# Changing a minibinder against a ribonuclease P protein

The target is the protein component of ribonuclease P from Acidobacteriota.

Target sequence: MPKSISLRKSQEFRTVYEKGKRLDGHFITVFVSPNHLDCHRLGITASRKVSLRAVDRNRLKRLIRETFRLSEIVVSSTEKRYDWVINVKRSLLKVKLADSLKDFQRLISCLAIEEESKTYQAGQEKP

Starting binder, an 87-residue minibinder: NKMEEIEKLFKKARKEVKKDKKVSRILDALIEIAQDIEEKGGSSSEDVEILESFVQGLIKYIRKMRDSRRKEKALELLEEILEKLKQ

The predicted pose of the binder on its target:
């Protein structure tokens, strides 16, 4: 398994939080920033404000990893690769994979629309 | 009613691809989504777009598999679902 799938350093998380696009869902908040790598990377934050129990936080992280992995068949294909940071919300505690997939897909669709707009504007402005 | 037909087609496709864990897990989630839409009494345009996106992705993924009768049947079912979603 390529280790480049996971964000590991605090600075990498911070960069995505500061420079990334924020997409706010019902159960998660997604921050996404282009990277210059040949793969996507994923970081997941489940704070104690979501649950004081580590077993809950680990279960939610596993749920989000599975959501991300399954969603790759749907992720809009561009040649760009992204760093993703997903903050879980307390509402995720009460839902299953299907709800997480719906929420993530909704947000991915929003990202795809914005990327098309940026490409069009850039091409139009730079003759 | 339309969503009930789509749910039944998802279940048929699920049986055809039961050996593929990734596809199976996606189809199980899609069945649950269809059931939730039925309980709400109808689908929104957002619901349809979400289902279409996953079905289109599944079709692309399954086309890459080795040819088999089960692959062809699964693709047929998924194409039928996609057609119904666009109605």

All structures and binding effects described here are computed predictions, and none has been measured.

## The edges of the interface and position 58

The first candidate is E32Q. Glu32, on the binder's helix 2, rests against the target's Ala98. Checked in silico, the change looks like a wash, and the starting design remains the baseline. Gln32 makes the same contact, which suggests that a side chain of this size serves here with or without a charge.

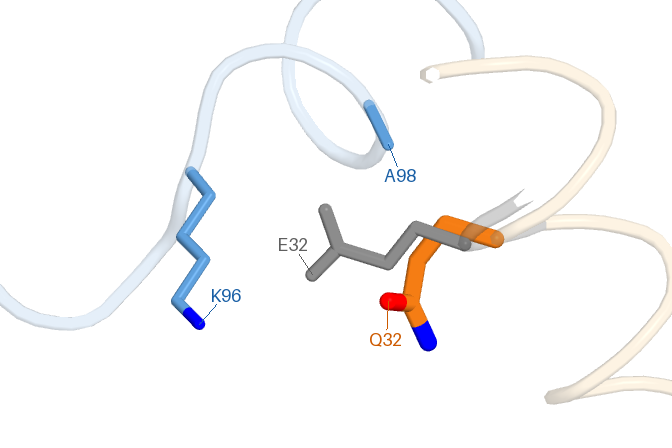
E32Q beside the target's Lys96 and Ala98, with the old side chain in gray, the new one in orange and target residues in blue. In every panel, a dashed line is a polar contact in that particular model; the text counts only contacts that most of the models share.

Next comes D36N/L58F/Y61F. Asp36, on helix 2, lies near the target's similarly charged Asp99, while Leu58 and Tyr61, on helix 3, both touch the target's Ile73. Introducing these changes is predicted to lower binding sharply. The candidate has no reliable placement on the target, so its contacts cannot be read. Any relief of repulsion at position 36 seems to be outweighed, perhaps by crowding around Ile73.

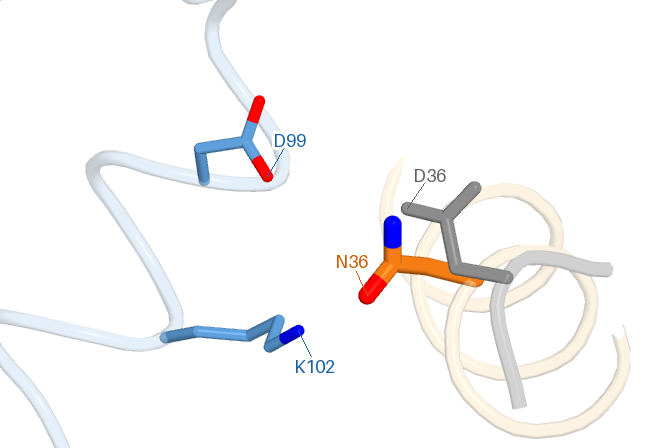
D36N near the target's Asp99 and Lys102, with the candidate laid onto the baseline's pose.

E46Q alters a helix 3 glutamate that lies against the target's Arg106 and forms a salt bridge with it. The predicted binding verdict is steady, and the baseline stands. Gln46 gives up the salt bridge but still touches the arginine. The charge pair apparently adds little, as is common where water competes for both partners.

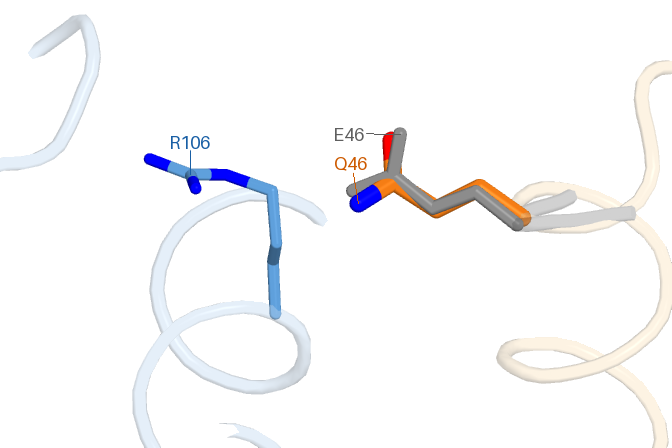
E46Q beside the target's Arg106.

I26M/E32K/L58D changes Ile26, which reaches from helix 2 to the target's Leu70 and Ile73, along with Glu32 by Ala98 and Leu58 by Ile73. The computed affinity of this candidate comes out far behind the baseline, and no dependable pose emerges. Asp58 is a plausible culprit, since a carboxylate is costly to bury against isoleucine, but the three changes are not separated.

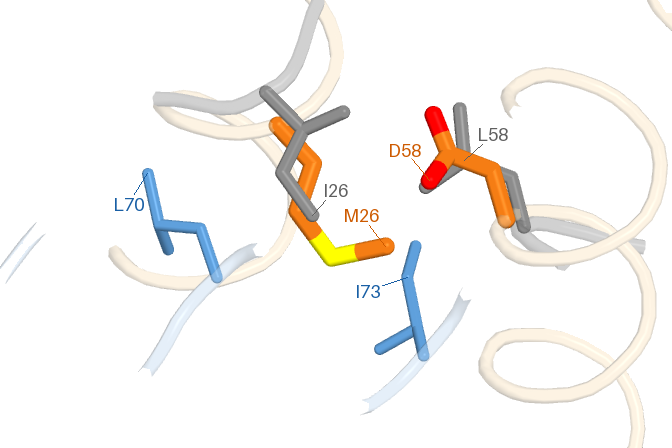
I26M and L58D near the target's Leu70 and Ile73, with the candidate laid onto the baseline's pose.

## Helix 3 and positions away from the target

I50V shortens a helix 3 side chain that sits against the target's Lys102 and Gln105. In the model, this pushes binding upward, and the candidate becomes the baseline. Val50 keeps both partners, while other binder residues gain contacts: Asp47 forms a salt bridge with Lys102, Ile33 reaches Ala98, and Phe54 reaches Ser71. Removing one carbon may let the helices settle more snugly while preserving a nonpolar surface for the lysine's hydrocarbon stem.

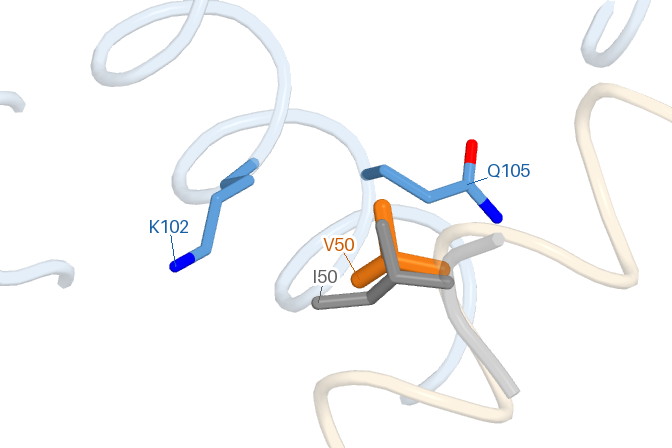
I50V beside the target's Lys102 and Gln105.

V50H/F54L/Y61T changes three residues along helix 3. Val50 meets Lys102 and Gln105, Tyr61 meets Ile73, and Phe54 spans the target's Ser71, Ile73, Val74, Leu101 and Gln105. This candidate is expected to lose much of its affinity, and the model cannot place it with confidence. A bulkier, polar residue at 50 and the loss of two aromatic rings could each contribute.

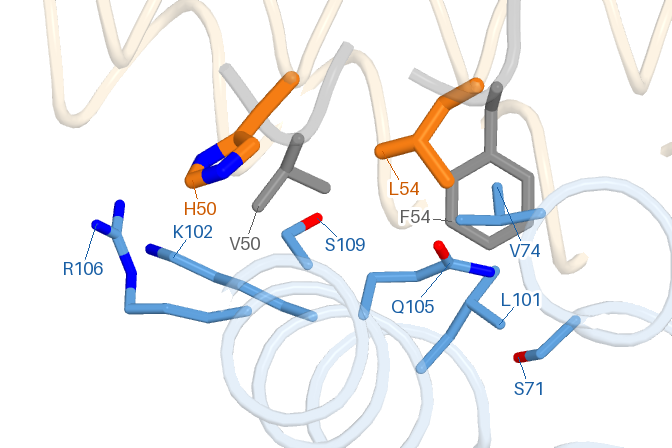
F54L and V50H with target residues including Val74, Leu101, Lys102 and Gln105.

M65R changes a binder loop residue that has no lasting contact with the target. Checked in silico, it looks like a downgrade. Arg65 also stays clear of the target, yet the binder's Glu32 loses its contact and salt bridge with the target's Lys96, and Arg25 no longer lies snugly against Glu66. The effect seems indirect, and the contacts do not reveal its cause.

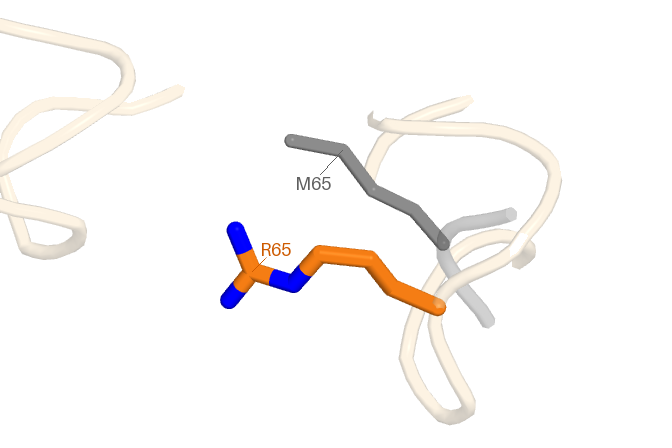
M65R, with no target residue close enough to be drawn.

K11R changes a helix 1 lysine that likewise makes no regular contact with the target. Introducing it is predicted to leave binding intact, so the baseline stays. Arg11 keeps the charge and remains off the interface. The contact between Phe54 and the target's Ser71 disappears at no evident cost.

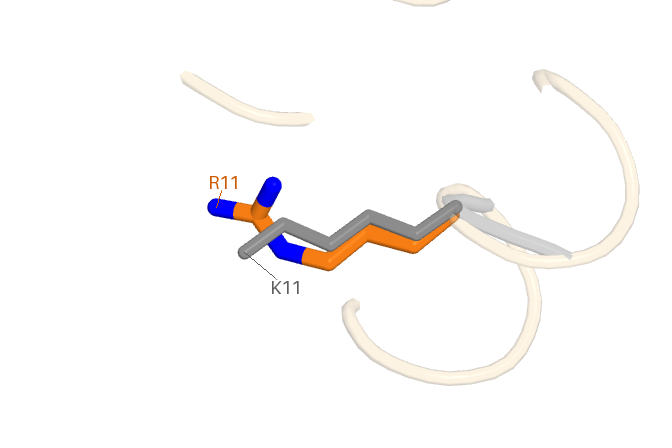
K11R, with no target residue within drawing range.

G57L puts a side chain on helix 3 where glycine only grazes the target's Ile73. The predicted verdict on binding is much worse, with no trustworthy pose. Leucine normally suits both helices and hydrophobic neighbors, so the likely problem is space. Glycine may be what allows this helix to approach the target so closely.

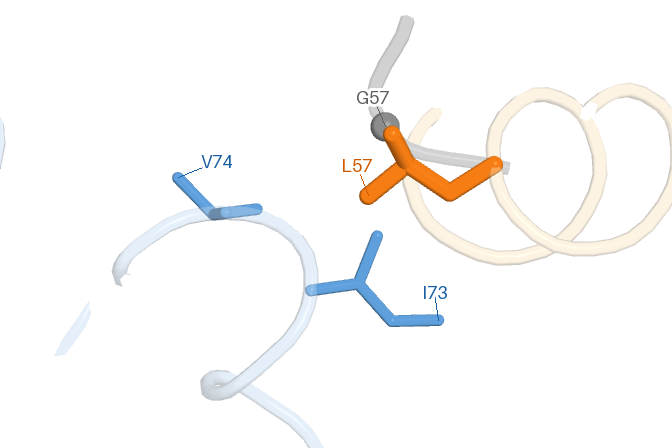
G57L near the target's Ile73 and Val74.

V50N replaces the valine facing Lys102 and Gln105 with a polar residue of similar size. Its computed affinity falls far behind the baseline, and its position on the target becomes uncertain. Since both isoleucine and valine are accommodated, the site probably needs a nonpolar side chain, even though its target partners have polar tips.

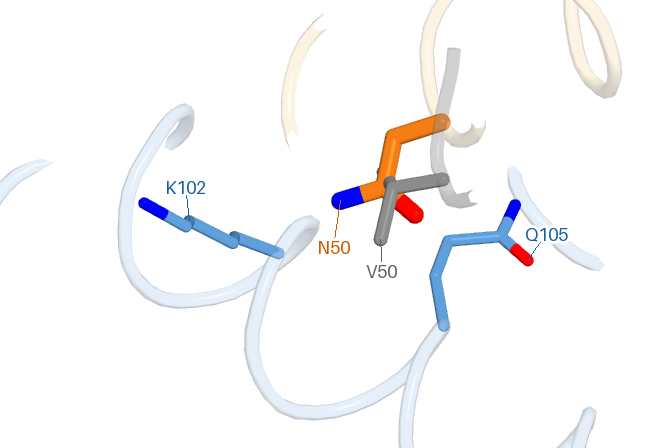
V50N beside the target's Lys102 and Gln105.

## Helix 2 and its surroundings

R25F/I26F/E32R alters three helix 2 residues. Arg25 forms a salt bridge with the target's Glu66, touches Leu70 and lies near the positive Arg69. Ile26 meets Leu70 and Ile73, and Glu32 pairs with Lys96 while touching Ala98. Together, the changes push predicted binding downward.

The binder shifts its pose. Phe25 lies against Glu66 and Arg69, Phe26 keeps the old partners of Ile26, and Arg32 takes over the salt bridge to Glu66. Helix 2 gains contacts with Leu70, Lys96 and Leu97, but Ile33 loses Lys102 and Val50 loses Gln105. The new arrangement seems to be a poor trade for the original fit.

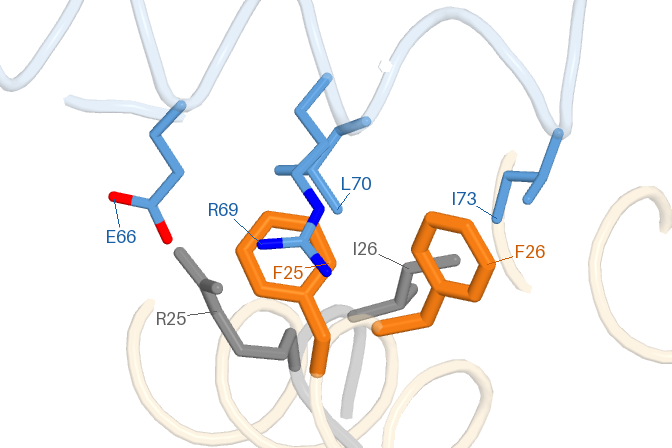
R25F and I26F near the target's Glu66, Arg69, Leu70 and Ile73, with the old binder laid onto the new pose.

In K22L/R66P/K73E, only the binder's Lys22 reaches the target, brushing Arg69, Leu70 and Glu72 from helix 2. The binder's Arg66, in a loop, and Lys73, on helix 4, have no lasting partners there. This candidate is expected to gain affinity, and it becomes the baseline, with all three changes carried forward.

Leu22 touches Leu70 and Tyr61 reaches the target's Met1, although Arg25 fits less closely against Glu66. Replacing a positive charge near Arg69 with a nonpolar group may help. Pro66 and Glu73 stay off the interface but could stiffen the loop or reduce repulsion from this basic target, so the credit cannot be divided.

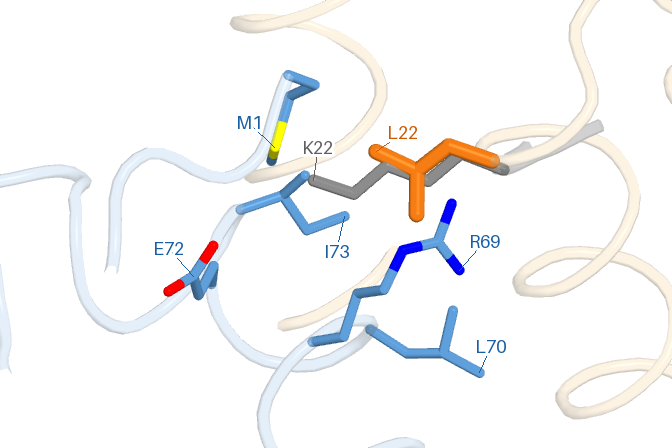
K22L near the target's Met1, Arg69, Leu70, Glu72 and Ile73.

A29V/I37A/E46L follows. On helix 2, Ala29 only just reaches the target's Ala98 and Leu101, and Ile37 makes no regular target contact. Glu46, on helix 3, still pairs with Arg106. Checked in silico, the combination looks like an upgrade, and it becomes the baseline.

Val29 contacts Leu97, Ala98 and Leu101, apparently filling a hydrophobic space that alanine leaves open. Leu46 lies against Lys102 and Arg106, probably along their hydrocarbon stems, while Ala37 stays clear of the target. Ile33 loses Ala98, and the like-charge pairings of Arg25 with Arg69 and Asp36 with Asp99 disappear. Better nonpolar packing is a reasonable explanation, though no change is tested alone.

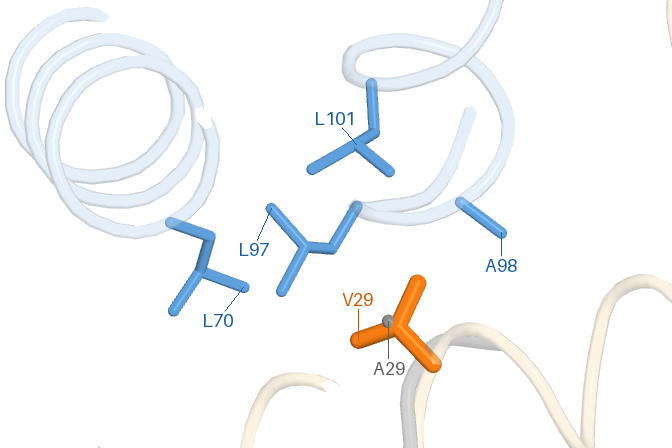
A29V among the target's Leu70, Leu97, Ala98 and Leu101.

## The surface around Leu70 and Ile73

L58F, this time by itself, enlarges the binder leucine that touches the target's Ile73. Introducing it is predicted to lower binding. Phe58 still meets Ile73, and Phe54 even gains Leu70, so the contacts alone do not explain the decline. A rigid ring may fit this space less well than leucine's branched chain.

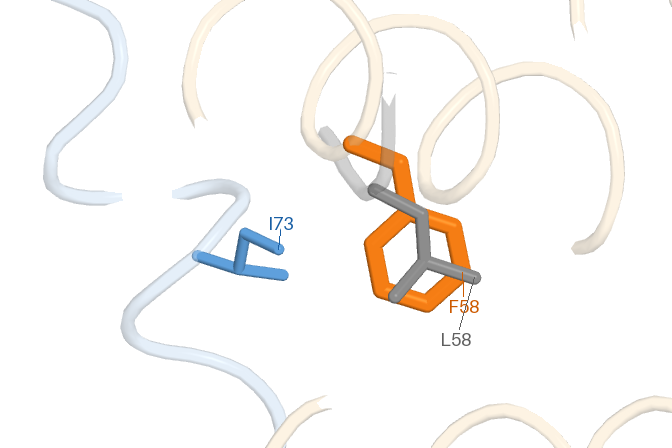
L58F beside the target's Ile73.

L58E places a negative charge at the same point of contact with Ile73. The modelled verdict is that binding worsens greatly, and no convincing pose is found. Together with the earlier candidate carrying Asp58, this suggests that an acid is poorly tolerated here, whether through its burial against the target or its effect on the binder's own core.

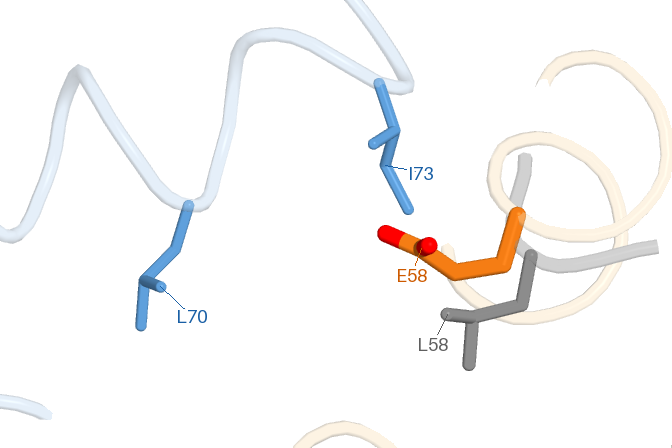
L58E near the target's Leu70 and Ile73, with the candidate laid onto the baseline's pose.

L22F/R25Y/I26A reshapes the start of helix 2. In the current baseline, Leu22 only brushes Arg69 and Leu70, Arg25 pairs with Glu66 and touches Leu70, and Ile26 covers Leu70 and Ile73. The predicted affinity of this candidate comes out far behind.

Phe22 spreads across the target's Met1, Arg69, Leu70 and Ile73, Tyr25 meets Leu70 and Leu97, and Phe54 gains Leu70. However, Ala26 hardly reaches Leu70, and the salt bridges to Glu66 and Lys96 both vanish. The added aromatic surface seems unable to make up for these losses.

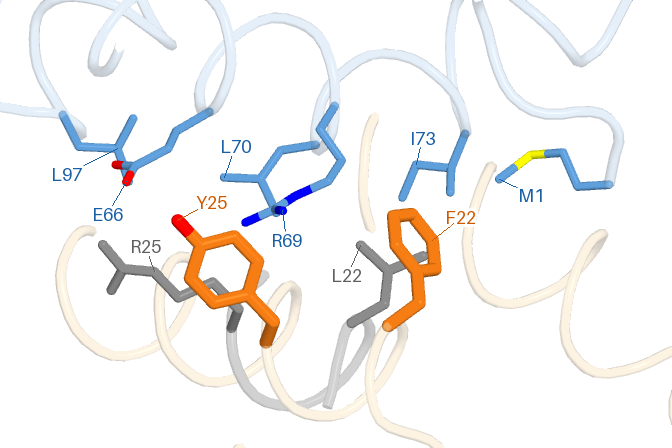
R25Y and L22F with target residues including Glu66, Arg69, Leu70, Ile73 and Leu97.

R25H/I26H/E49L again changes Arg25, the partner of Glu66, and Ile26, which faces Leu70 and Ile73. It also replaces Glu49, a helix 3 residue that skims the target's Ser109. In the model, these changes push binding downward.

His25 hydrogen-bonds to Glu66, His26 hydrogen-bonds to the backbone of Leu70, Leu49 rests against Ser109, and Phe54 again reaches Leu70. Meanwhile, position 26 loses Ile73, and Val29 loses Leu97 and Ala98. The new hydrogen bonds probably do not repay the loss of a salt bridge and of nonpolar packing.

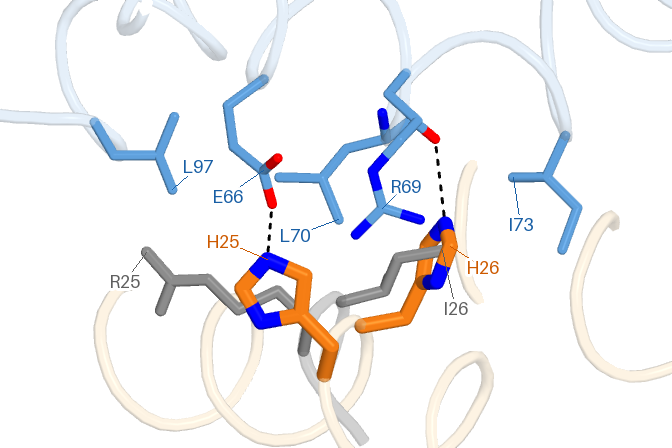
R25H and I26H near the target's Glu66, Arg69, Leu70, Ile73 and Leu97.

F54Y adds a hydroxyl to the binder ring that contacts Ser71, Ile73, Val74, Leu101 and Gln105. This candidate is expected to keep about the same affinity, and the baseline is retained. Tyr54 loses Gln105 but holds the other partners, which suggests that the ring does the work and the hydroxyl is merely tolerated.

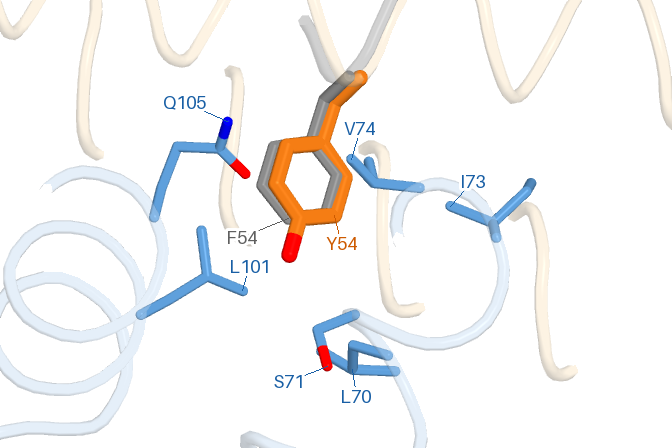
F54Y among the target's Leu70, Ser71, Ile73, Val74, Leu101 and Gln105.

## What the target wants from a binder

The best design carries K22L/A29V/I37A/E46L/I50V/R66P/K73E. It is predicted to bind far better than the starting design, with a confidently modelled interface.

Final binder: NKMEEIEKLFKKARKEVKKDKLVSRILDVLIEIAQDAEEKGGSSSLDVEVLESFVQGLIKYIRKMPDSRRKEEALELLEEILEKLKQ

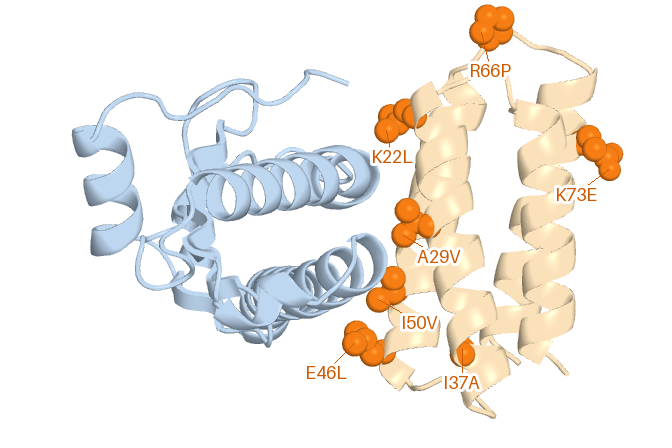
The final complex, with the target in pale blue, the binder in pale orange and side chains that differ from the start as orange spheres.

The predictions favor a closely fitted, nonpolar center built from binder helices 2 and 3. An aromatic ring at 54, either phenylalanine or tyrosine, covers the target's Ile73, Val74 and Leu101. Branched aliphatic residues surround it: Ile26 against Leu70 and Ile73, Val29 against Leu97, Ala98 and Leu101, and Leu58 against Ile73. Tyr61 extends this surface to Met1, and position 57 is best left as glycine.

Toward the target's Lys102, Gln105 and Arg106, the predictions also favor nonpolar side chains, with valine preferred to isoleucine at 50 and Ile33 and Leu46 alongside. The support for Leu46, Val29 and Leu22 comes only from combined changes. Polar contacts complete the best design, with binder Arg25 paired to target Glu66, Glu32 to Lys96, Asp47 to Lys102 and Ser53 to Gln105. Not every charge pair matters, since the one between Glu46 and Arg106 appears dispensable.

The predictions argue against bulk at 57, an acid or phenylalanine at 58, a polar residue at 50, and replacing Arg25 and Ile26 together. Arginine at 65 is also disfavored, despite lying off the interface. Overall, they favor side chains sized to the available space over those that simply add contacts.